Scientist: A tryptophan sits in a loop of our target, a virion structural protein, and shares the binding site with a helix and a strand.

The target is: MNLYLLERLDDVGYDEFDSIVVAAPTVQAACAIRPRGGWIPDNQAEDGVTLRIALIGTTHLPTGIVHTSFNAG

The starting nanobody is: QVQLVESGGGLVQAGGSLRLSCAASGLTSSIFVGGWFRQAPGKEREFVAAIDDDGTTYYADSVKGRFTISRDNSKNTQYLQMNSLKPEDTAVYYCAAIAIIDPGELIVKSYWGQGTQVTVSS

In silico complex, binder last:
Amino acid sequence: MNLYLLERLDDVGYDEFDSIVVAAPTVQAACAIRPRGGWIPDNQAEDGVTLRIALIGTTHLPTGIVHTSFNAG
Amino acid sequence: QVQLVESGGGLVQAGGSLRLSCAASGLTSSIFVGGWFRQAPGKEREFVAAIDDDGTTYYADSVKGRFTISRDNSKNTQYLQMNSLKPEDTAVYYCAAIAIIDPGELIVKSYWGQGTQVTVSS
């Protein structure tokens, strides 16, 4: 599996995730299988979110979320 | 600018079928990943299905074999065919799309529809 970092590049509000690390076979799979049924939740934004996606390594972990970063304020 | 508009929801008896459509307008690039999510009352939004730009499909285990995602790039429209519907499939279904806005640094933007209600009666 590859490890992908997905980082918000837009303004991140309180109680939103600002990044996640995902184990996935492809970038497309990483985008499809994010927490709470997929992509970083768009709790407050009208136009969705903007993400930078970077391959940061490899893993033996199964497809899924490895880590989240949360903006609690 | 970009809008996703869902249609095709409604009330159906268990065992029945529905086809949801999601039309995208205002996009200047092709959709990188298209998808469907759903949210039942009192539950968190959950992934249902996705289709990427090379046609690879992904499904939640709860819908695999019953639901089929597809798209028509000529119309910027994606579809969710839902067969063998169960009361547990009752939810608001949200269309989602991810478009690449900078392929060099791989920057993408997500978009969401307003949702369409699907109700499956027993």

How do they meet?

Colleague: The nanobody's CDR1 and CDR2 cover the target helix around Q28, while CDR3 touches that tryptophan, W39, and pairs with the target strand from V49 to I53. Numbering is sequential along each chain. All structures and binding effects here are computed, with no experimental test.

Scientist: The first round is Y58Q, in the binder's CDR2. What happens?

Colleague: Predicted affinity holds about level, and the starting design remains the incumbent. Tyrosine rests against target A29 and A32, which glutamine only grazes, so that packing seems to contribute little.

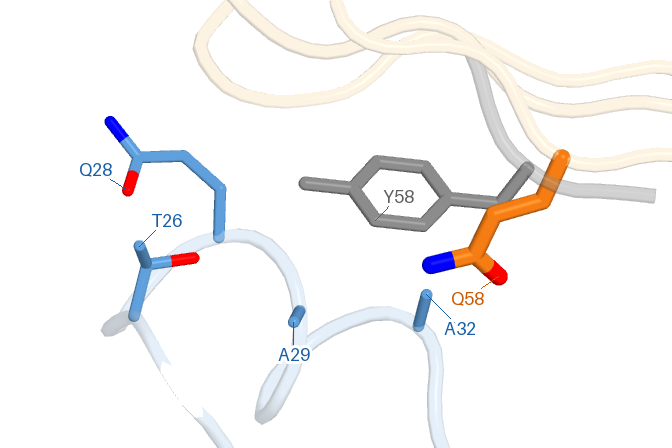
Y58Q beside target Q28, A29 and A32, with the old side chain gray, the new one orange and target residues blue. Throughout, dashed lines are the polar contacts of just the one model drawn; some don't hold up in repeat predictions, and the text doesn't count them.

Scientist: What about F32L/D53Y, in CDR1 and CDR2?

Colleague: Predicted affinity falls. Phenylalanine covers target V27, Q28 and C31, whereas leucine reaches only Q28. Binder Y53 still touches Q28 but hydrogen-bonds to target T26 instead. Either mutation could be responsible.

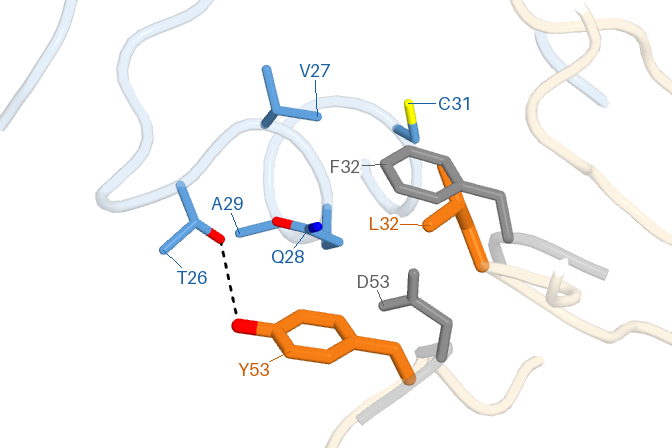
F32L/D53Y with target T26, V27, Q28 and C31.

Scientist: And F32H alone?

Colleague: Predicted affinity falls steeply, and no reliable pose emerges. Histidine is smaller and more polar than phenylalanine, probably a poor match for target V27 and C31.

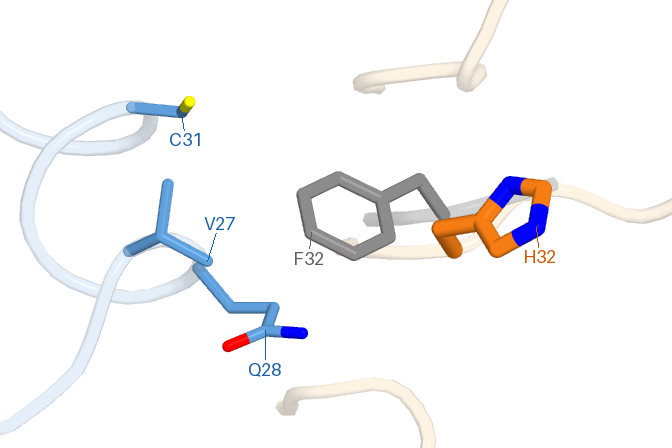
F32H with target V27, Q28 and C31.

Scientist: How does I107A/V108G fare in CDR3?

Colleague: It brings a large fall in predicted affinity. Binder I107 lies against target L9 and R52, and V108 against L51 and I53. The variant's placement is uncertain, but trimming both plausibly removes packing and loosens the paired strand.

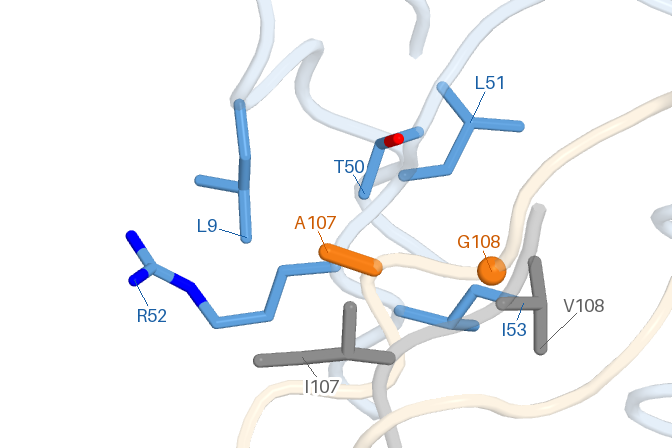
I107A/V108G laid onto the earlier pose, with target L9, L51, R52 and I53.

Scientist: What does I101F/Y111P do in the same loop?

Colleague: Predicted affinity falls sharply. The original residues only brush target T50 and D47, respectively, and the variant has no dependable pose, so contacts explain little. Proline might distort the neighboring backbone pairing.

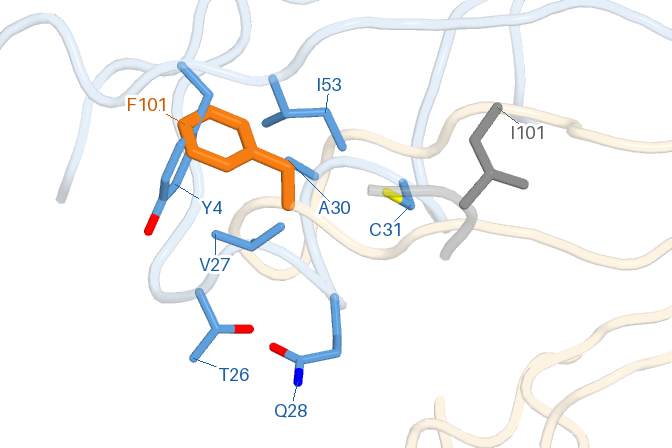
I101F laid onto the earlier pose, near target V27, C31 and I53.

Scientist: And G34I/Y58F, in CDR1 and CDR2?

Colleague: Predicted affinity is essentially unchanged, so the incumbent stays. Binder position 34 makes no lasting target contact either way, and F58 keeps target A29 while losing A32. The tyrosine hydroxyl looks dispensable.

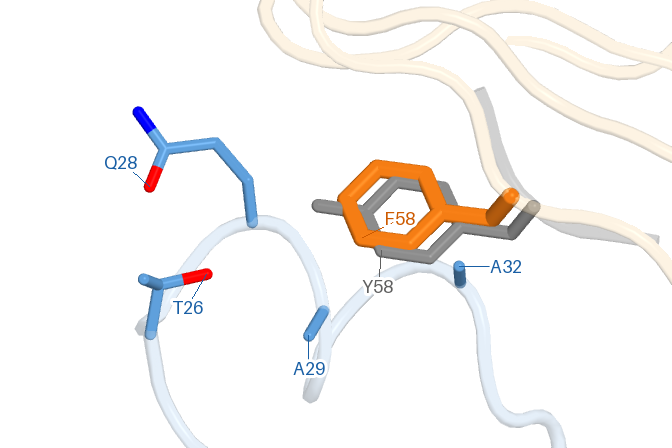
Y58F with target Q28, A29 and A32.

Scientist: What comes of V108R in CDR3?

Colleague: A steep fall in predicted affinity. Valine shares a backbone hydrogen bond with target L51 and nestles against L51 and I53. Arginine yields no trustworthy pose, probably because a long, charged side chain suits that nonpolar patch poorly.

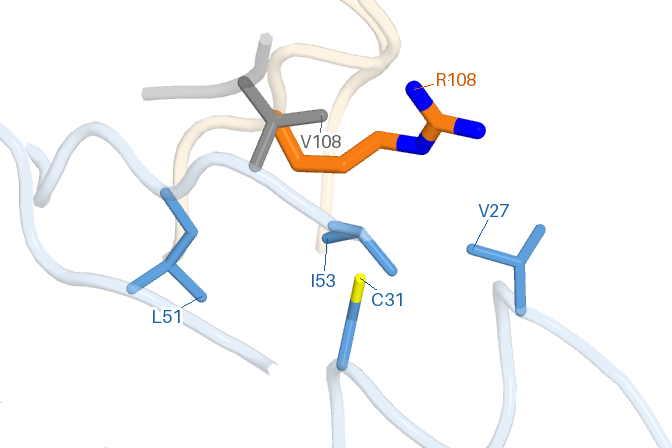
V108R with target V27, C31, L51 and I53.

Scientist: How about A96P, at the base of CDR3?

Colleague: Predicted affinity falls. The alanine has no stable target contact here, and the variant cannot be placed confidently. Proline may disturb the backbone supporting the loop.

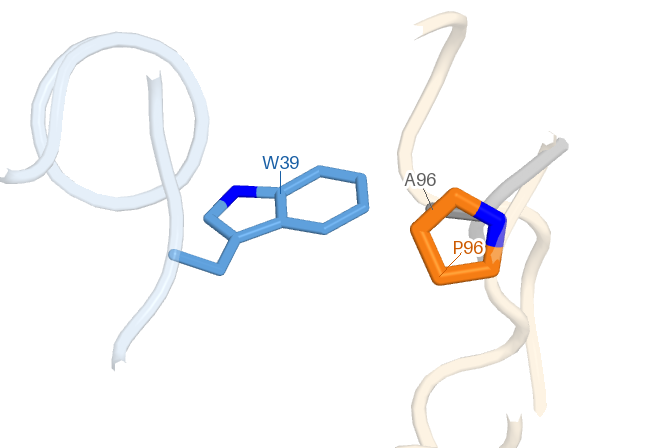
A96P laid onto the earlier pose, near target W39.

Scientist: What happens with G34E/D52Y, in CDR1 and CDR2?

Colleague: Here predicted affinity falls. Y52 keeps the aspartate's contact with target Q28 and adds packing and a hydrogen bond to W39, but binder V33 loses Q28. E34 finds no steady target partner, so its charge may be costly, though neither mutation is isolated.

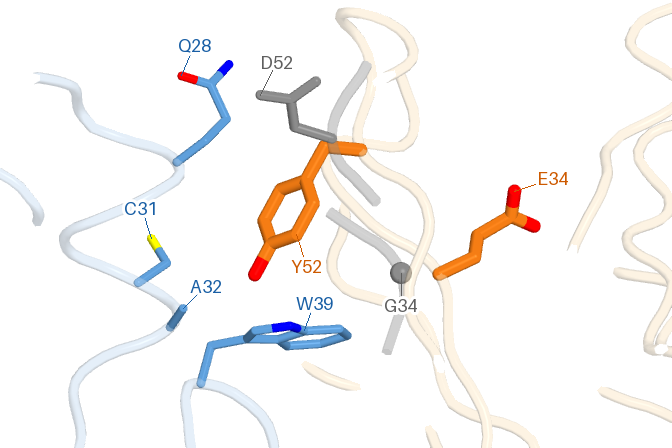
G34E/D52Y with target Q28, C31, A32 and W39.

Scientist: And Y58W in CDR2?

Colleague: Predicted affinity rises, making this the incumbent for the next round. Tryptophan retains target A29 and A32 and also reaches Q28. Since the glutamine and phenylalanine variants change little, the gain probably comes from the larger ring covering more helix.

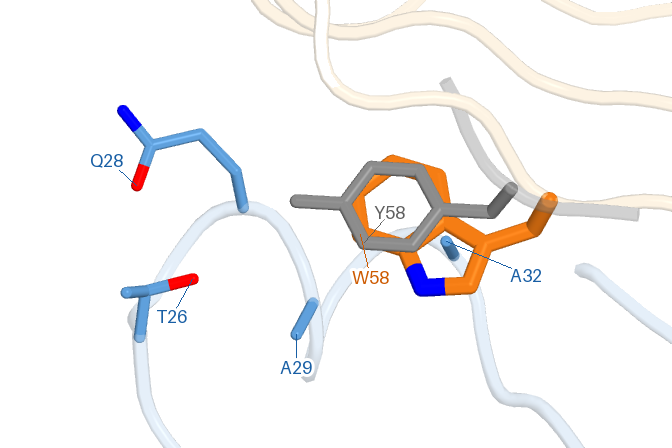
Y58W with target Q28, A29 and A32.

Scientist: With W58 carried forward, what does F32W/L106V do in CDR1 and CDR3?

Colleague: Predicted affinity falls a long way. Binder F32 and L106 both touch target V27, with L106 also against I53. Enlarging one and shortening the other may spoil that shared fit, but there is no reliable pose to inspect.

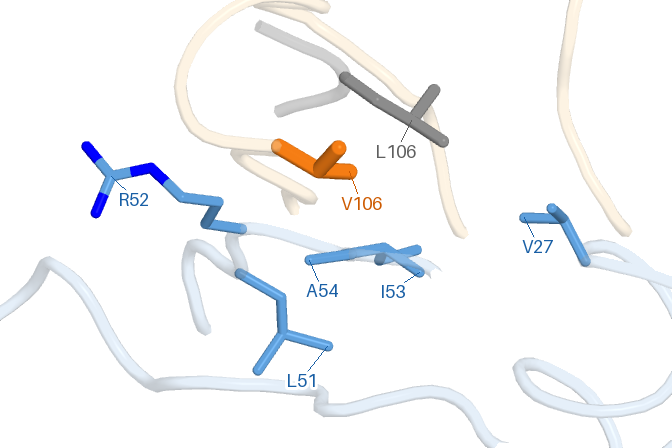
L106V laid onto the earlier pose, with target V27, R52 and I53.

Scientist: What about G34P in CDR1?

Colleague: The fall in predicted affinity is large. Glycine merely skims target W39, and the variant's pose is unresolved. Proline's rigid backbone may strain the nanobody fold.

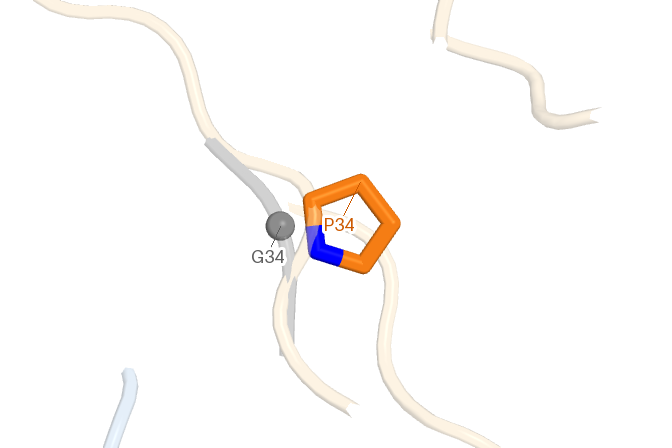
G34P laid onto the earlier pose, with no target residue near enough to draw.

Scientist: How does A97N/S110D fare in CDR3?

Colleague: Predicted affinity falls heavily. D110 keeps serine's backbone pairing with target V49 and trades a side-chain hydrogen bond for a salt bridge to target R34. Position 97 loses its faint touch on target W39, the pose shifts, and binder V33, F37 and A96 also leave W39. This round cannot apportion the loss.

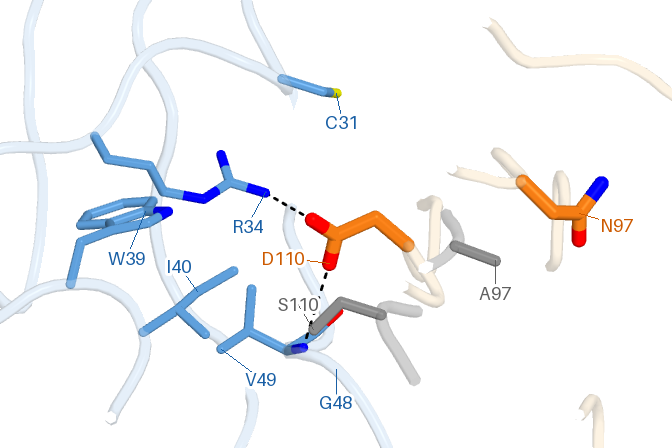
A97N/S110D with target R34, W39 and V49.

Scientist: And K109F, also in CDR3?

Colleague: Predicted affinity falls sharply. Lysine hardly meets target V49 and T50, while phenylalanine presses against both and G48. Those added contacts do not explain the result.

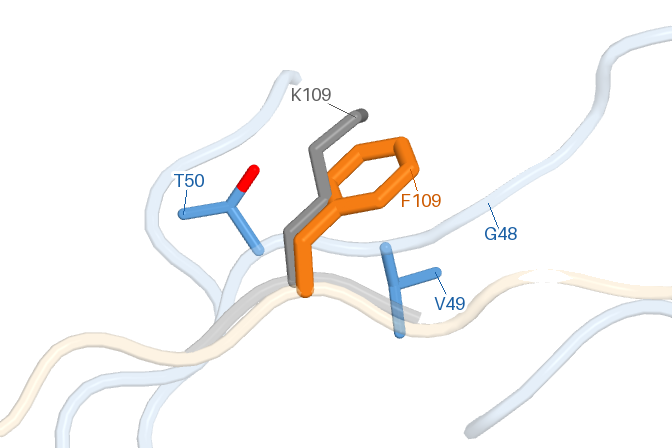
K109F with target G48, V49 and T50.

Scientist: What about K109W?

Colleague: Again predicted affinity falls far, this time without a credible pose. Both aromatics fare badly despite lysine's light contact, suggesting this position prefers something flexible or charged.

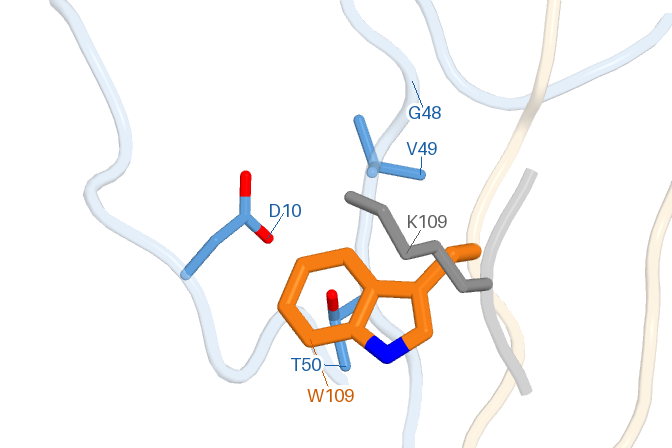
K109W laid onto the earlier pose, with target D10, G48, V49 and T50.

Scientist: What does V33I/A96E do, in CDR1 and CDR3?

Colleague: Predicted affinity barely moves, and the incumbent stands. I33 keeps target Q28 and exchanges W39 for C31 and A32, while E96 exchanges W39 for a salt bridge to target R34. Binder F37 and I98 also lose W39, and F32 loses target V27. Gains and losses may cancel.

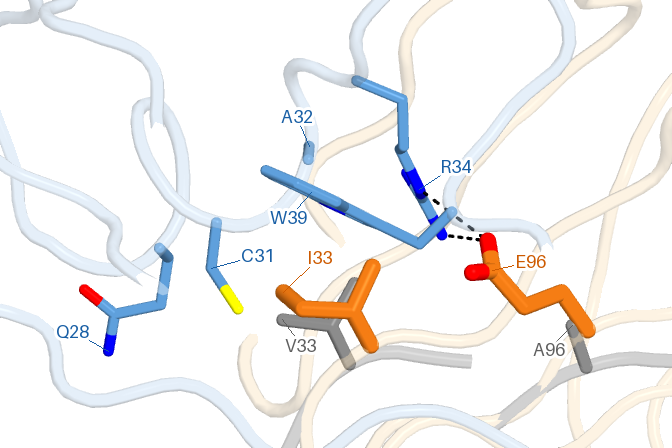
V33I/A96E with target Q28, C31, A32, R34 and W39.

Scientist: And L106W/V108F in CDR3?

Colleague: Predicted affinity falls. The backbone hydrogen bonds survive, but position 106 loses its packing against target I53, and 108 against L51. The rings seem to fit less well than the branched side chains.

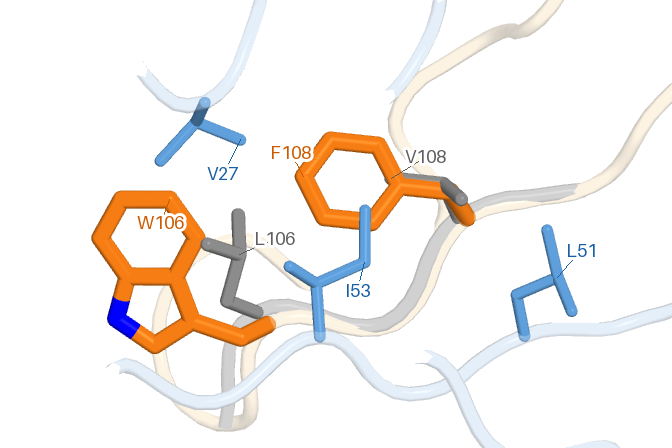
L106W/V108F with target V27, L51 and I53.

Scientist: How about L106D?

Colleague: That gives a fall in predicted affinity. Aspartate keeps the backbone bond to target I53 but gives up leucine's nonpolar contact with V27 and I53, a likely cause. Binder E105 also loses its salt bridge to target R52. Binder K109 gains a hydrogen bond to target D47, and W112 moves from target W39 to D42, apparently without compensating.

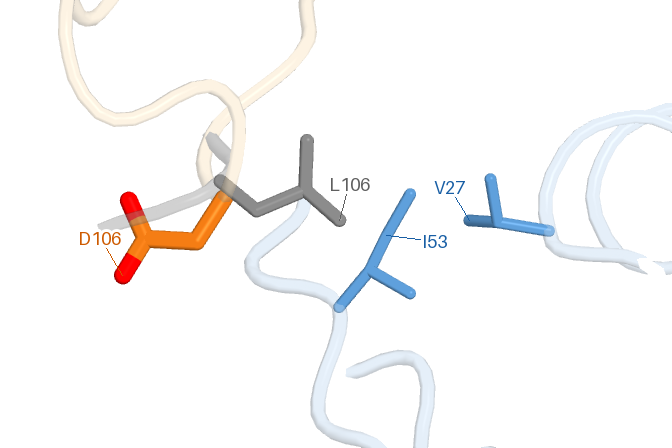
L106D with target V27 and I53.

Scientist: What happens with D54E/S110D, in CDR2 and CDR3?

Colleague: Predicted affinity rises, and this becomes the incumbent. E54 grazes target Q28, where aspartate has no steady contact. D110 again bridges to target R34 and pairs with V49. Binder V33 gains target A32, while V33, F37 and A96 release W39. A97N/S110D shows the same bridge and W39 losses, which suggests A97N is the liability there, but neither mutation here can take sole credit.

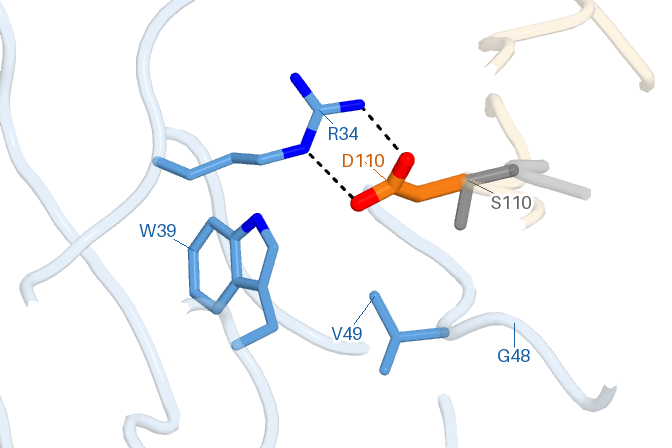
S110D with target R34, W39, G48 and V49.

Scientist: Which design is best overall?

Colleague: The one carrying D54E/Y58W/S110D. Its predicted affinity is far above the start's, and its modeled interface is moderately confident.

Its sequence is: QVQLVESGGGLVQAGGSLRLSCAASGLTSSIFVGGWFRQAPGKEREFVAAIDDEGTTWYADSVKGRFTISRDNSKNTQYLQMNSLKPEDTAVYYCAAIAIIDPGELIVKDYWGQGTQVTVSS

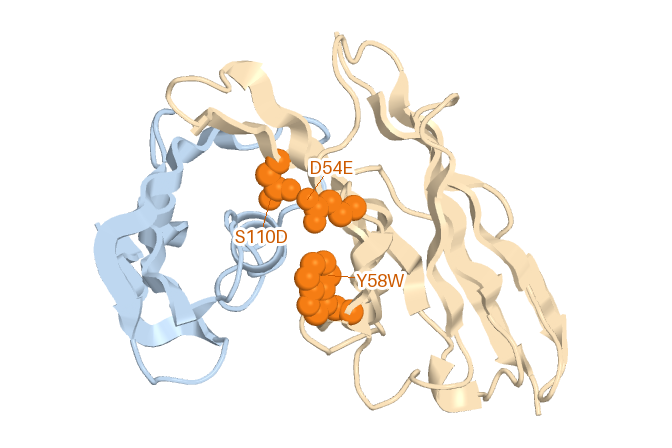
The final complex, with the target pale blue, the binder pale orange and the side chains of D54E/Y58W/S110D as orange spheres.

Scientist: So what does this target want from a binder?

Colleague: At the target helix, the predictions favor phenylalanine at binder position 32 and a broad tryptophan ring at 58. Along the target strand, they favor backbone pairing through binder positions 106, 108 and 110, with branched nonpolar side chains from 106 to 108. Aspartate at 110, facing target R34, is favored alongside binder E54 with A97 retained. Packing against target W39 appears negotiable.

They disfavor histidine at binder position 32, aspartate at 106, arginine at 108 and aromatics at 109. Variants that shrink 107 and 108 together, enlarge 106 and 108 together, or carry proline at 34, 96 or 111 also lose predicted affinity.